# A minibinder for restriction endonuclease subunit S

The target is restriction endonuclease subunit S from Campylobacterales, possibly a single domain of it.

Target sequence: MNATQSHPLESLLAQHCPNGVEFKRLGEVCEVQKGQQLNKTQLLGNGKFPVINGSINLYGFWNEFNANANRITISQGGASAGYVNFMTTPFWAGTHCYIIENEKENVIYKFLYYLLKNQQNFLMTSQYGAGIPALAKNKIENLQIPLPPLEVQRDIVEILDKFDTLTNDLARGLPAEIEARKKQYEYYRERLLDFR

Starting binder: MLFDEFMEIGSKGFDSPEGQEITKKIIEAAKEGKLSKENIEDIELAIYAQAALLSPQKGDKAADKFKKEAKELFEVLEKYK

Co-folded model of the target and the binder:
């Protein structure tokens, strides 16, 4: 063993999950729903909302939406089957797009996003369904996922959100913004702890 | 984007193009003095959080490999704390 001290996350996991983490099927903690058809001839180049229909790239734009902001999508078909995305604006999900909805009380939605994004390569590789061009709904529902206590889920989300912020700062080269984001982080941390 | 590449470390591993690219960027930022000790610790926490998300579908051998490679990176980063 090297001389470095124990990593903080290892200590956190040992404290909260001394006997390991419980696993459940994804379908036990949320619903996997499909979008609705929107013909390509209806798309607007200057529409208000993005349309996602099974490709990594946008299908186009439209003036209506059928899904709220802050939702996870998973591509159903084509070369992009299994791609996991997080939509930060209202959008229209087409028939080749799955949306994660109705998560249960024992799971944080953004935790599901990070979990599913971590599993993206597993979902996208043809080795799981050689010759199948589309990702079946039940393959998503049957994913075995780690379901730690809500406090651990919250900490993981906080860590990964903070890292997302840090990676943006690295791309910009703005050390002063790192300090401003530290204050922002402390503010949001207090709100999460002051949870209903 | 760098965050997207980071998230694919868990799914593709450190030896993937995405894993190699983000590792290179982190080490370069550390060498250039752009990362405080706290920033480096946050990066290490984020990498361990990825390990915690590893699914049984990848098997225990994949998780052990990921953790070993993460510790190798952490040893490099220790120099810049």
């Amino acid at each position: 063993m090297n001389a470095t001290q124990s990593h903080p996350l290892e200590s956190l996991l040992a404290q909260h999950c001394p006997n390991g983490v419980e696993f459940k099927r994804l379908g036990e903690v949320c619903e996997v729903q499909k979008g609705q058809q929107l013909n390509k001839t209806q798309l607007l180049g200057n529409g208000k909302f993005p349309v996602i229909n099974g490709s990594i790239n946008l299908y186009g734009f439209w003036n209506e939406f059928n899904a709220n902001a802050n939702r996870i999508t998973i591509s159903q078909g084509g070369a992009s089957a299994g791609y996991v995305n997080f939509m930060t604006t209202p959008f229209w999900a087409g028939t080749h797009c799955y949306i994660i909805e109705n998560e249960k009380e024992n799971v944080i939605y953004k935790f599901l996003y990070y979990l599913l994004k971590n599993q993206q390569n597993f979902l996208m590789t043809s080795q799981y369904g050689a010759g199948i061009p589309a990702l079946a709904k039940n393959k998503i529902e049957n994913l075995q996922i780690p379901l730690p206590p809500l406090e651990v889920q919250r900490d993981i989300v906080e860590i990964l959100d903070k890292f997302d912020t840090l990676t943006n700062d690295l791309a910009r080269g703005l050390p002063a913004e790192i300090e401003a984001r530290k204050k922002q982080y402390e503010y949001y941390r207090e709100r999460l702890l002051d949870f209903r | 984007m760098l965050f997207d590449e980071f998230m694919e470390i868990g799914s593709k591993g450190f030896d993937s193009p995405e894993g190699q690219e983000i590792t290179k960027k982190i080490i370069e930022a550390a060498k250039e003095g752009k990362l405080s000790k706290e920033n480096i610790e946050d990066i290490e926490l984020a990498i361990y959080a990825q390990a915690a998300l590893l699914s049984p579908q990848k098997g225990d051998k994949a998780a052990d490999k990921f953790k070993k490679e993460a510790k190798e990176l952490f040893e490099v980063l220790e120099k810049y704390k």

Every structure and binding outcome here comes from prediction rather than experiment.

## Binder helices 2 and 3

In step 1, the E44→I + F74→E variant should, by prediction, bind far less tightly than the starting design. Binder E44 only grazes target H7, and F74 in helix 3 has no steady target contact, yet the variant cannot be placed reliably. Direct contacts don't explain this. A charge in place of an aromatic ring may disturb the binder's fold, but neither replacement is tested alone.

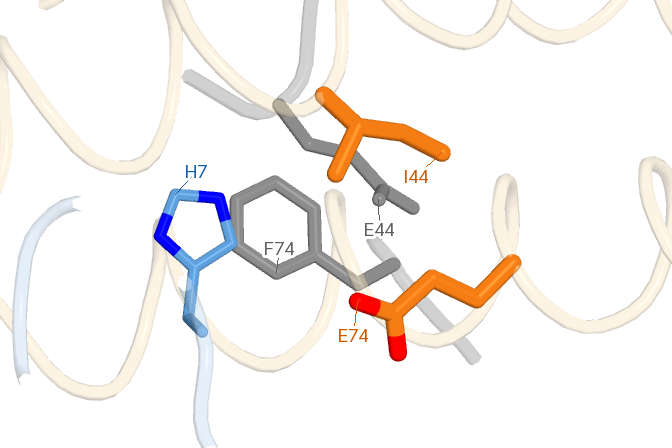
E44→I + F74→E with target H7, showing old side chains in gray, new ones in orange and the target's in blue. These views use one predicted model apiece and draw its polar contacts as dashes; the text follows the consensus of the predictions, so the two can differ.

In step 2, the predicted effect of L53→N on binding, again judged against the start, is a large reduction. From helix 2, L53 nestles among target F111, Y114, L115, N118 and I156. Asparagine yields no dependable pose, probably because this mostly oily pocket offers a polar amide little in return for the water it sheds.

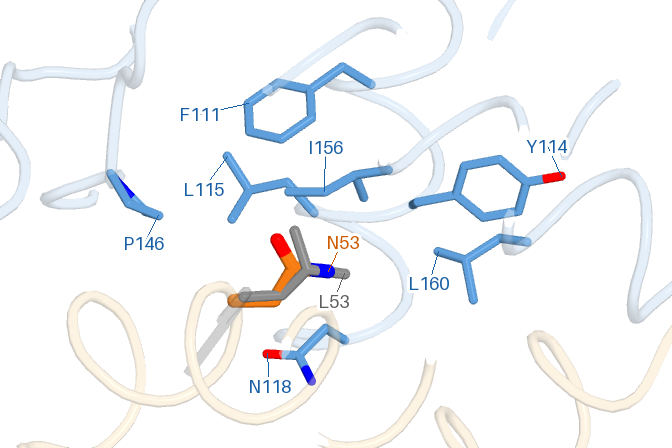
L53→N, laid onto the earlier pose, among target F111, Y114, L115, N118 and I156.

## The N-terminal loop and the length of helix 2

In step 3, L2→T is predicted to strengthen binding, and the variant becomes the current lead. L2, in the binder's N-terminal loop, rests against target T167, which threonine only brushes. Elsewhere, binder Q57 gains contact with target Q144. The benefit may come from how the whole binder settles, since the local contact shrinks.

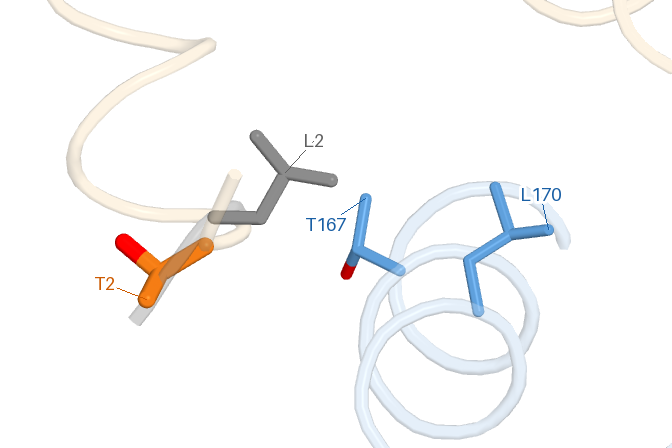
L2→T beside target T167 and L170.

If the current lead takes D4→K + E38→K in step 4, it is expected to bind about as strongly, so the pair is not kept. Binder D4 hydrogen-bonds to target Y83 and forms a salt bridge with target K117. Lysine keeps only the hydrogen bond, and the pose shifts, perhaps offsetting the loss. Position 38 in helix 2 has no steady contact with either side chain.

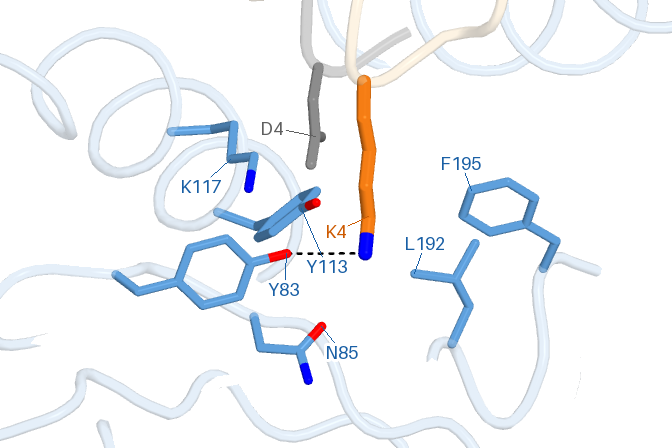
D4→K with target Y83, N85, Y113 and K117.

Predicted binding for Q57→K, step 5, seems level with the current lead, which stays. Q57 in helix 2 lies against target Q144 and hydrogen-bonds to its backbone. Lysine merely skims target F23, and binder Y48 loses contact with target L9. Those interactions appear dispensable in this pose.

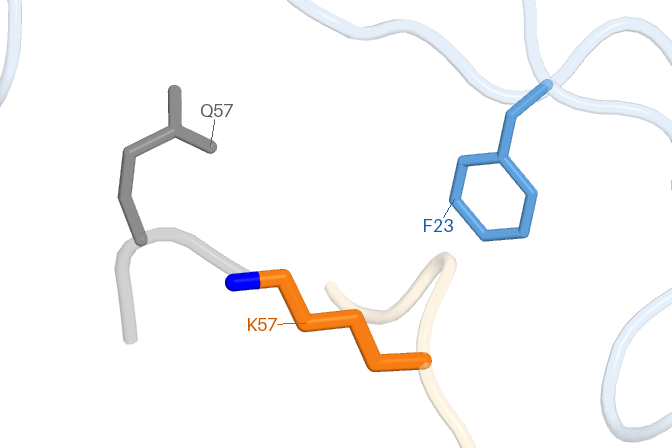
Q57→K near target F23, with the old binder laid onto the new pose.

What happens to modelled binding with A46→R in step 6 is that it drops sharply. A46, midway along helix 2, sits against target F163, and with arginine no convincing complex emerges. A long, charged side chain probably cannot fit where a methyl group meets an aromatic ring.

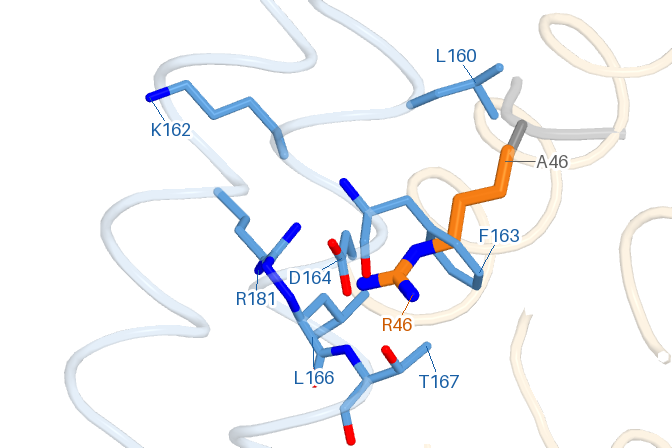
A46→R, laid onto the earlier pose, with target L160, F163, L166 and T167.

The M1→L + D4→L + K12→T variant of step 7 is expected to bind less tightly than the current lead. In the loop, M1 lies on target F163, whereas L1 only grazes T167. L4 trades aspartate's bonds to target Y83 and K117 for glancing contact with Y113 and K117, while T12 still meets target N121. Binder L45 and Y48 also lose target H7 and E10, respectively. Any of these losses could contribute.

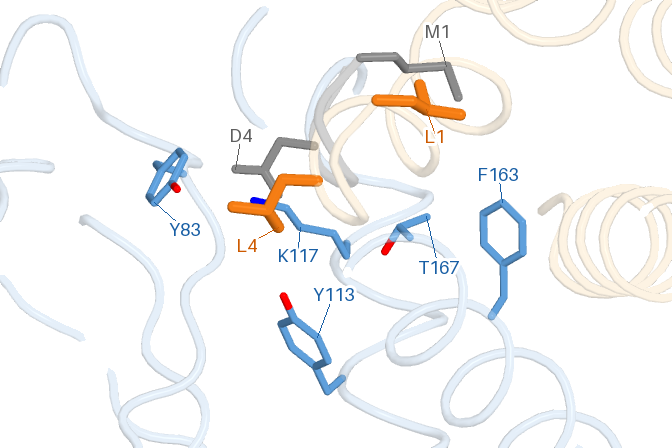
M1→L + D4→L with target Y83, Y113, K117, F163 and T167.

In step 8, the computed effect of D4→E + P56→V is an improvement in binding, and both are carried forward. Glutamate keeps the salt bridge to target K117 and hydrogen-bonds to Q120 instead of Y83. In helix 2, P56 touches target F23, while valine reaches a hydrophobic patch of target L13, V21, P146 and P148.

The pose shifts: binder A49 meets target I159, L53 meets I156, and Q50 hydrogen-bonds to N118. Binder K12, L45 and Y48 let go of target N121, H7 and E10. Valine offers nonpolar surface and the backbone NH that proline lacks, which may help, but the credit belongs to the pair.

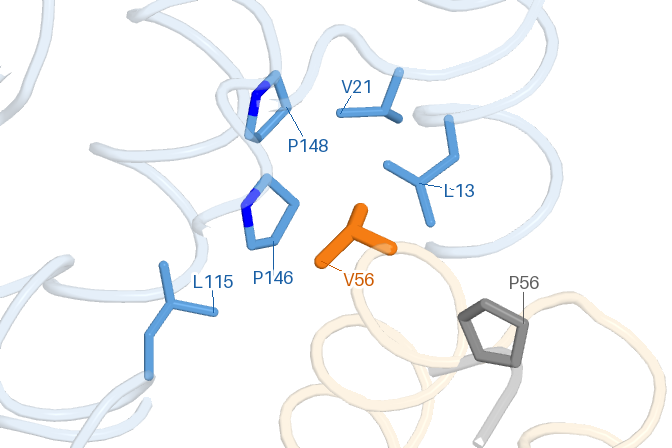
P56→V with target L13, V21, P146 and P148, the old binder laid onto the new pose.

## Around target K162, F163 and L9

In step 9, E38→Y is predicted to weaken binding. In the current lead, binder E38 forms a salt bridge with target K162. Tyrosine instead leans on and hydrogen-bonds to target K182. Binder K12 regains target N121, but binder N39 loses target L166. The new contacts apparently fail to repay the lost charge pair and packing.

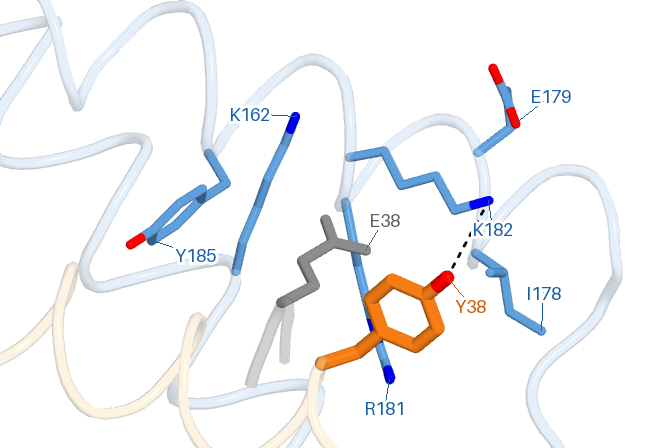
E38→Y with target K162, R181, K182 and Y185.

If the binder takes A46→M in step 10, it is predicted to bind far less strongly. Methionine keeps alanine's contact with target F163 and adds I159, but the pose moves. Binder F3 picks up target Y113 and K117, and E4 bonds to target Y83, while binder E38 and D42 lose their salt bridges to target K162. As with arginine, bulk seems to be the trouble, even without a charge.

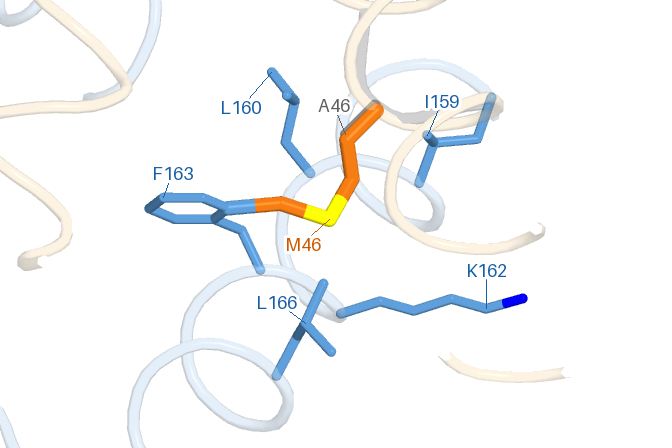
A46→M with target I159, K162 and F163.

Computed binding for F6→A, step 11, seems weaker than for the current lead. Both side chains touch target F163 from the binder's loop, so the contact partner doesn't explain the drop. In this pose, a methyl group probably covers less of the target's ring than phenylalanine does.

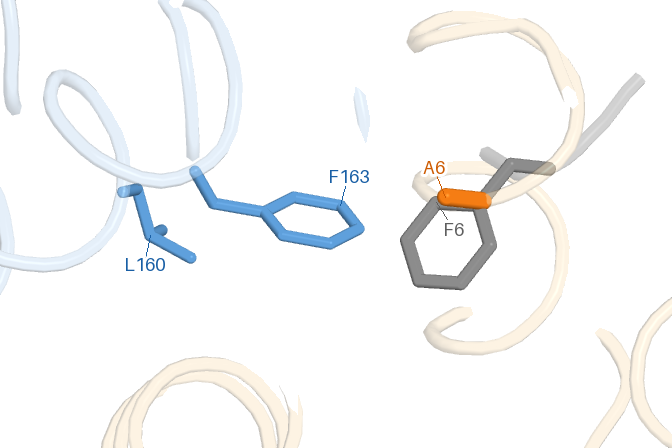
F6→A beside target L160 and F163.

With A52→L in step 12, predicted binding goes down. A52 in helix 2 fits against target L9 and I156. Leucine keeps both and adds target L13, but binder Q50 loses its hydrogen bond to target N118. The larger side chain may nudge the helix out of position.

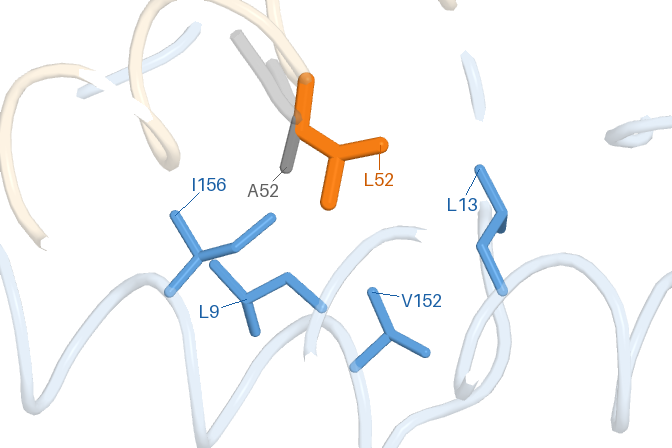
A52→L among target L9, L13, V152 and I156.

The E41→K variant of step 13 should, as modelled, bind about as well as the current lead, and is not kept. Neither side chain makes steady target contact from this helix 2 position, which likely explains why reversing the charge matters so little.

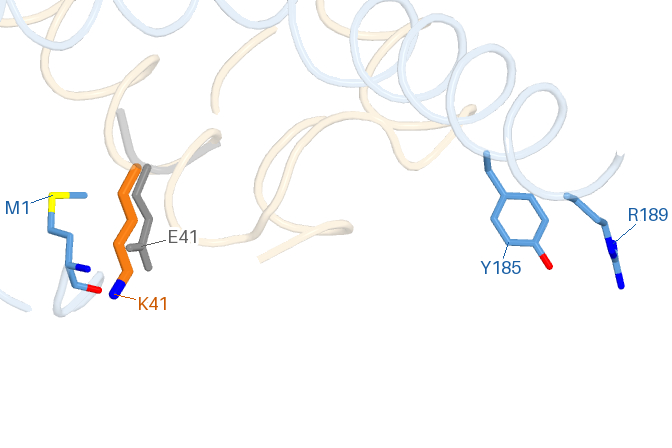
E41→K with target M1, Y185 and R189.

In step 14, the predicted effect of A52→M is a reduction in binding. Methionine keeps target L9 and adds E10 and L13, but gives up I156, and binder V56 loses target P148. Together with leucine, this suggests that extra bulk at position 52 costs contacts elsewhere on the helix.

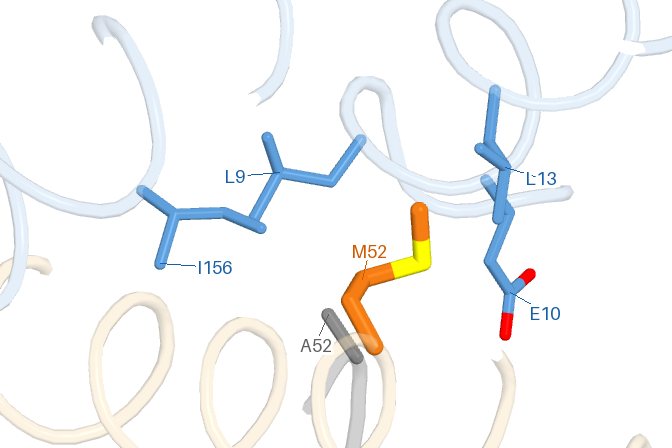
A52→M among target L9, E10, L13 and I156.

## The binder's loop and helices 1 and 2

In step 15, F6→P + K12→E + E41→S is predicted to strengthen binding, and all three enter the current lead. F6 lies on target F163, whereas proline only brushes target Y83 and N168. Position 12 grazes target N121 before and after, and position 41 still has no steady contact.

The larger change is in the pose. Binder M1 leaves target F163 for F61, and binder F3 leaves target Y114 and F163 for L58 and M87. Unlike alanine, proline tightly restricts the backbone and may steer the loop toward this other hydrophobic surface, although no variant isolates it.

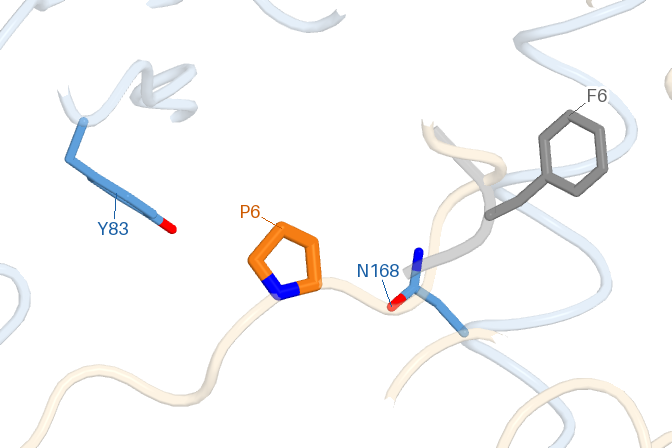
F6→P with target Y83 and N168, the old binder laid onto the new pose.

If the binder takes K25→L in step 16, it is expected to bind about as strongly, so the current lead stands. K25 in helix 1 skims target L170, while leucine settles against target A171. This small nonpolar contact seems to add little.

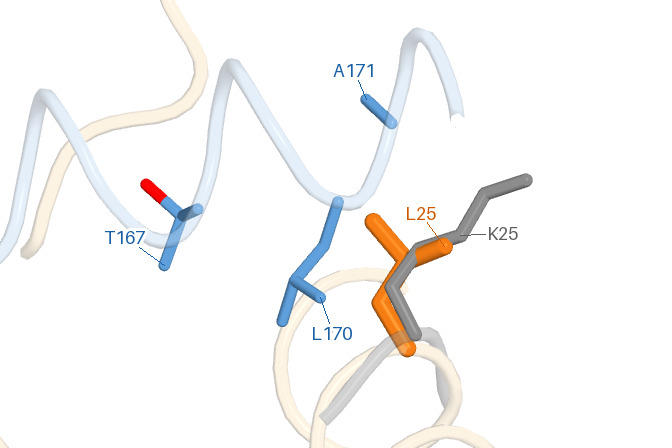
K25→L beside target T167, L170 and A171.

Predicted binding for A46→I, step 17, seems far weaker than for the current lead. Alanine still rests on target F163, and the isoleucine variant finds no reliable placement. Its branched side chain probably crowds this close approach, in keeping with the arginine and methionine results.

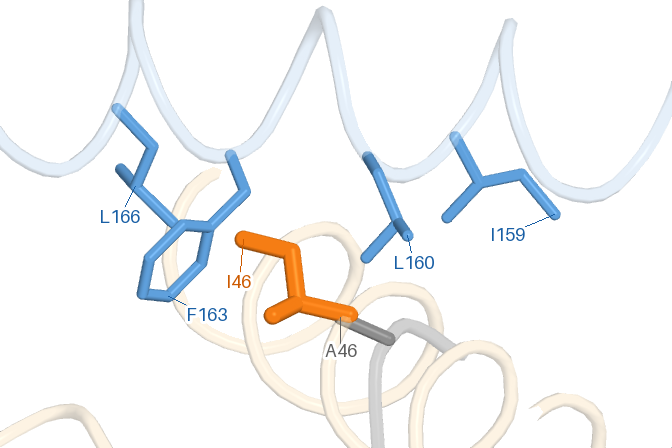
A46→I with target I159, L160, F163 and L166.

## The whole interface

The best design overall carries L2→T + D4→E + F6→P + K12→E + E41→S + P56→V. It has a confidently modelled interface and is predicted to bind far better than the start.

Its sequence: MTFEEPMEIGSEGFDSPEGQEITKKIIEAAKEGKLSKENISDIELAIYAQAALLSVQKGDKAADKFKKEAKELFEVLEKYK

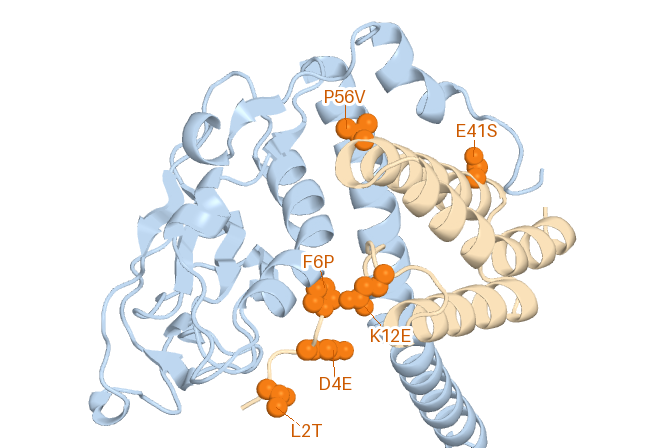
The final complex, with the target pale blue, the binder pale orange and side chains that differ from the start as orange spheres.

The predictions favor a binder whose helix 2 presents a largely hydrophobic face. Binder I43 covers target F163 and L166, L45 meets H7 and I159, L53 meets F111 and I156, and V56 meets F23 and P146. Polar groups border this face: binder Q50 and Q57 hydrogen-bond to target N118, and K67 in helix 3 pairs with target E10.

In the loop, the favored design sets hydrophobic M1 and F3 on the target's L58, F61 and M87 patch, with acidic E4 now paired with target R172. Threonine is preferred to leucine at binder position 2, while the other retained replacements are supported only in combination.

The predictions also favor keeping alanine at binder positions 46 and 52, where every larger side chain tried fares worse, drastically so at 46. They argue against polar asparagine at 53, tyrosine at 38, alanine at 6, and the combinations E44→I + F74→E and M1→L + D4→L + K12→T. On this target, a side chain that touches more residues can still lower predicted binding if it unseats the rest of the helix.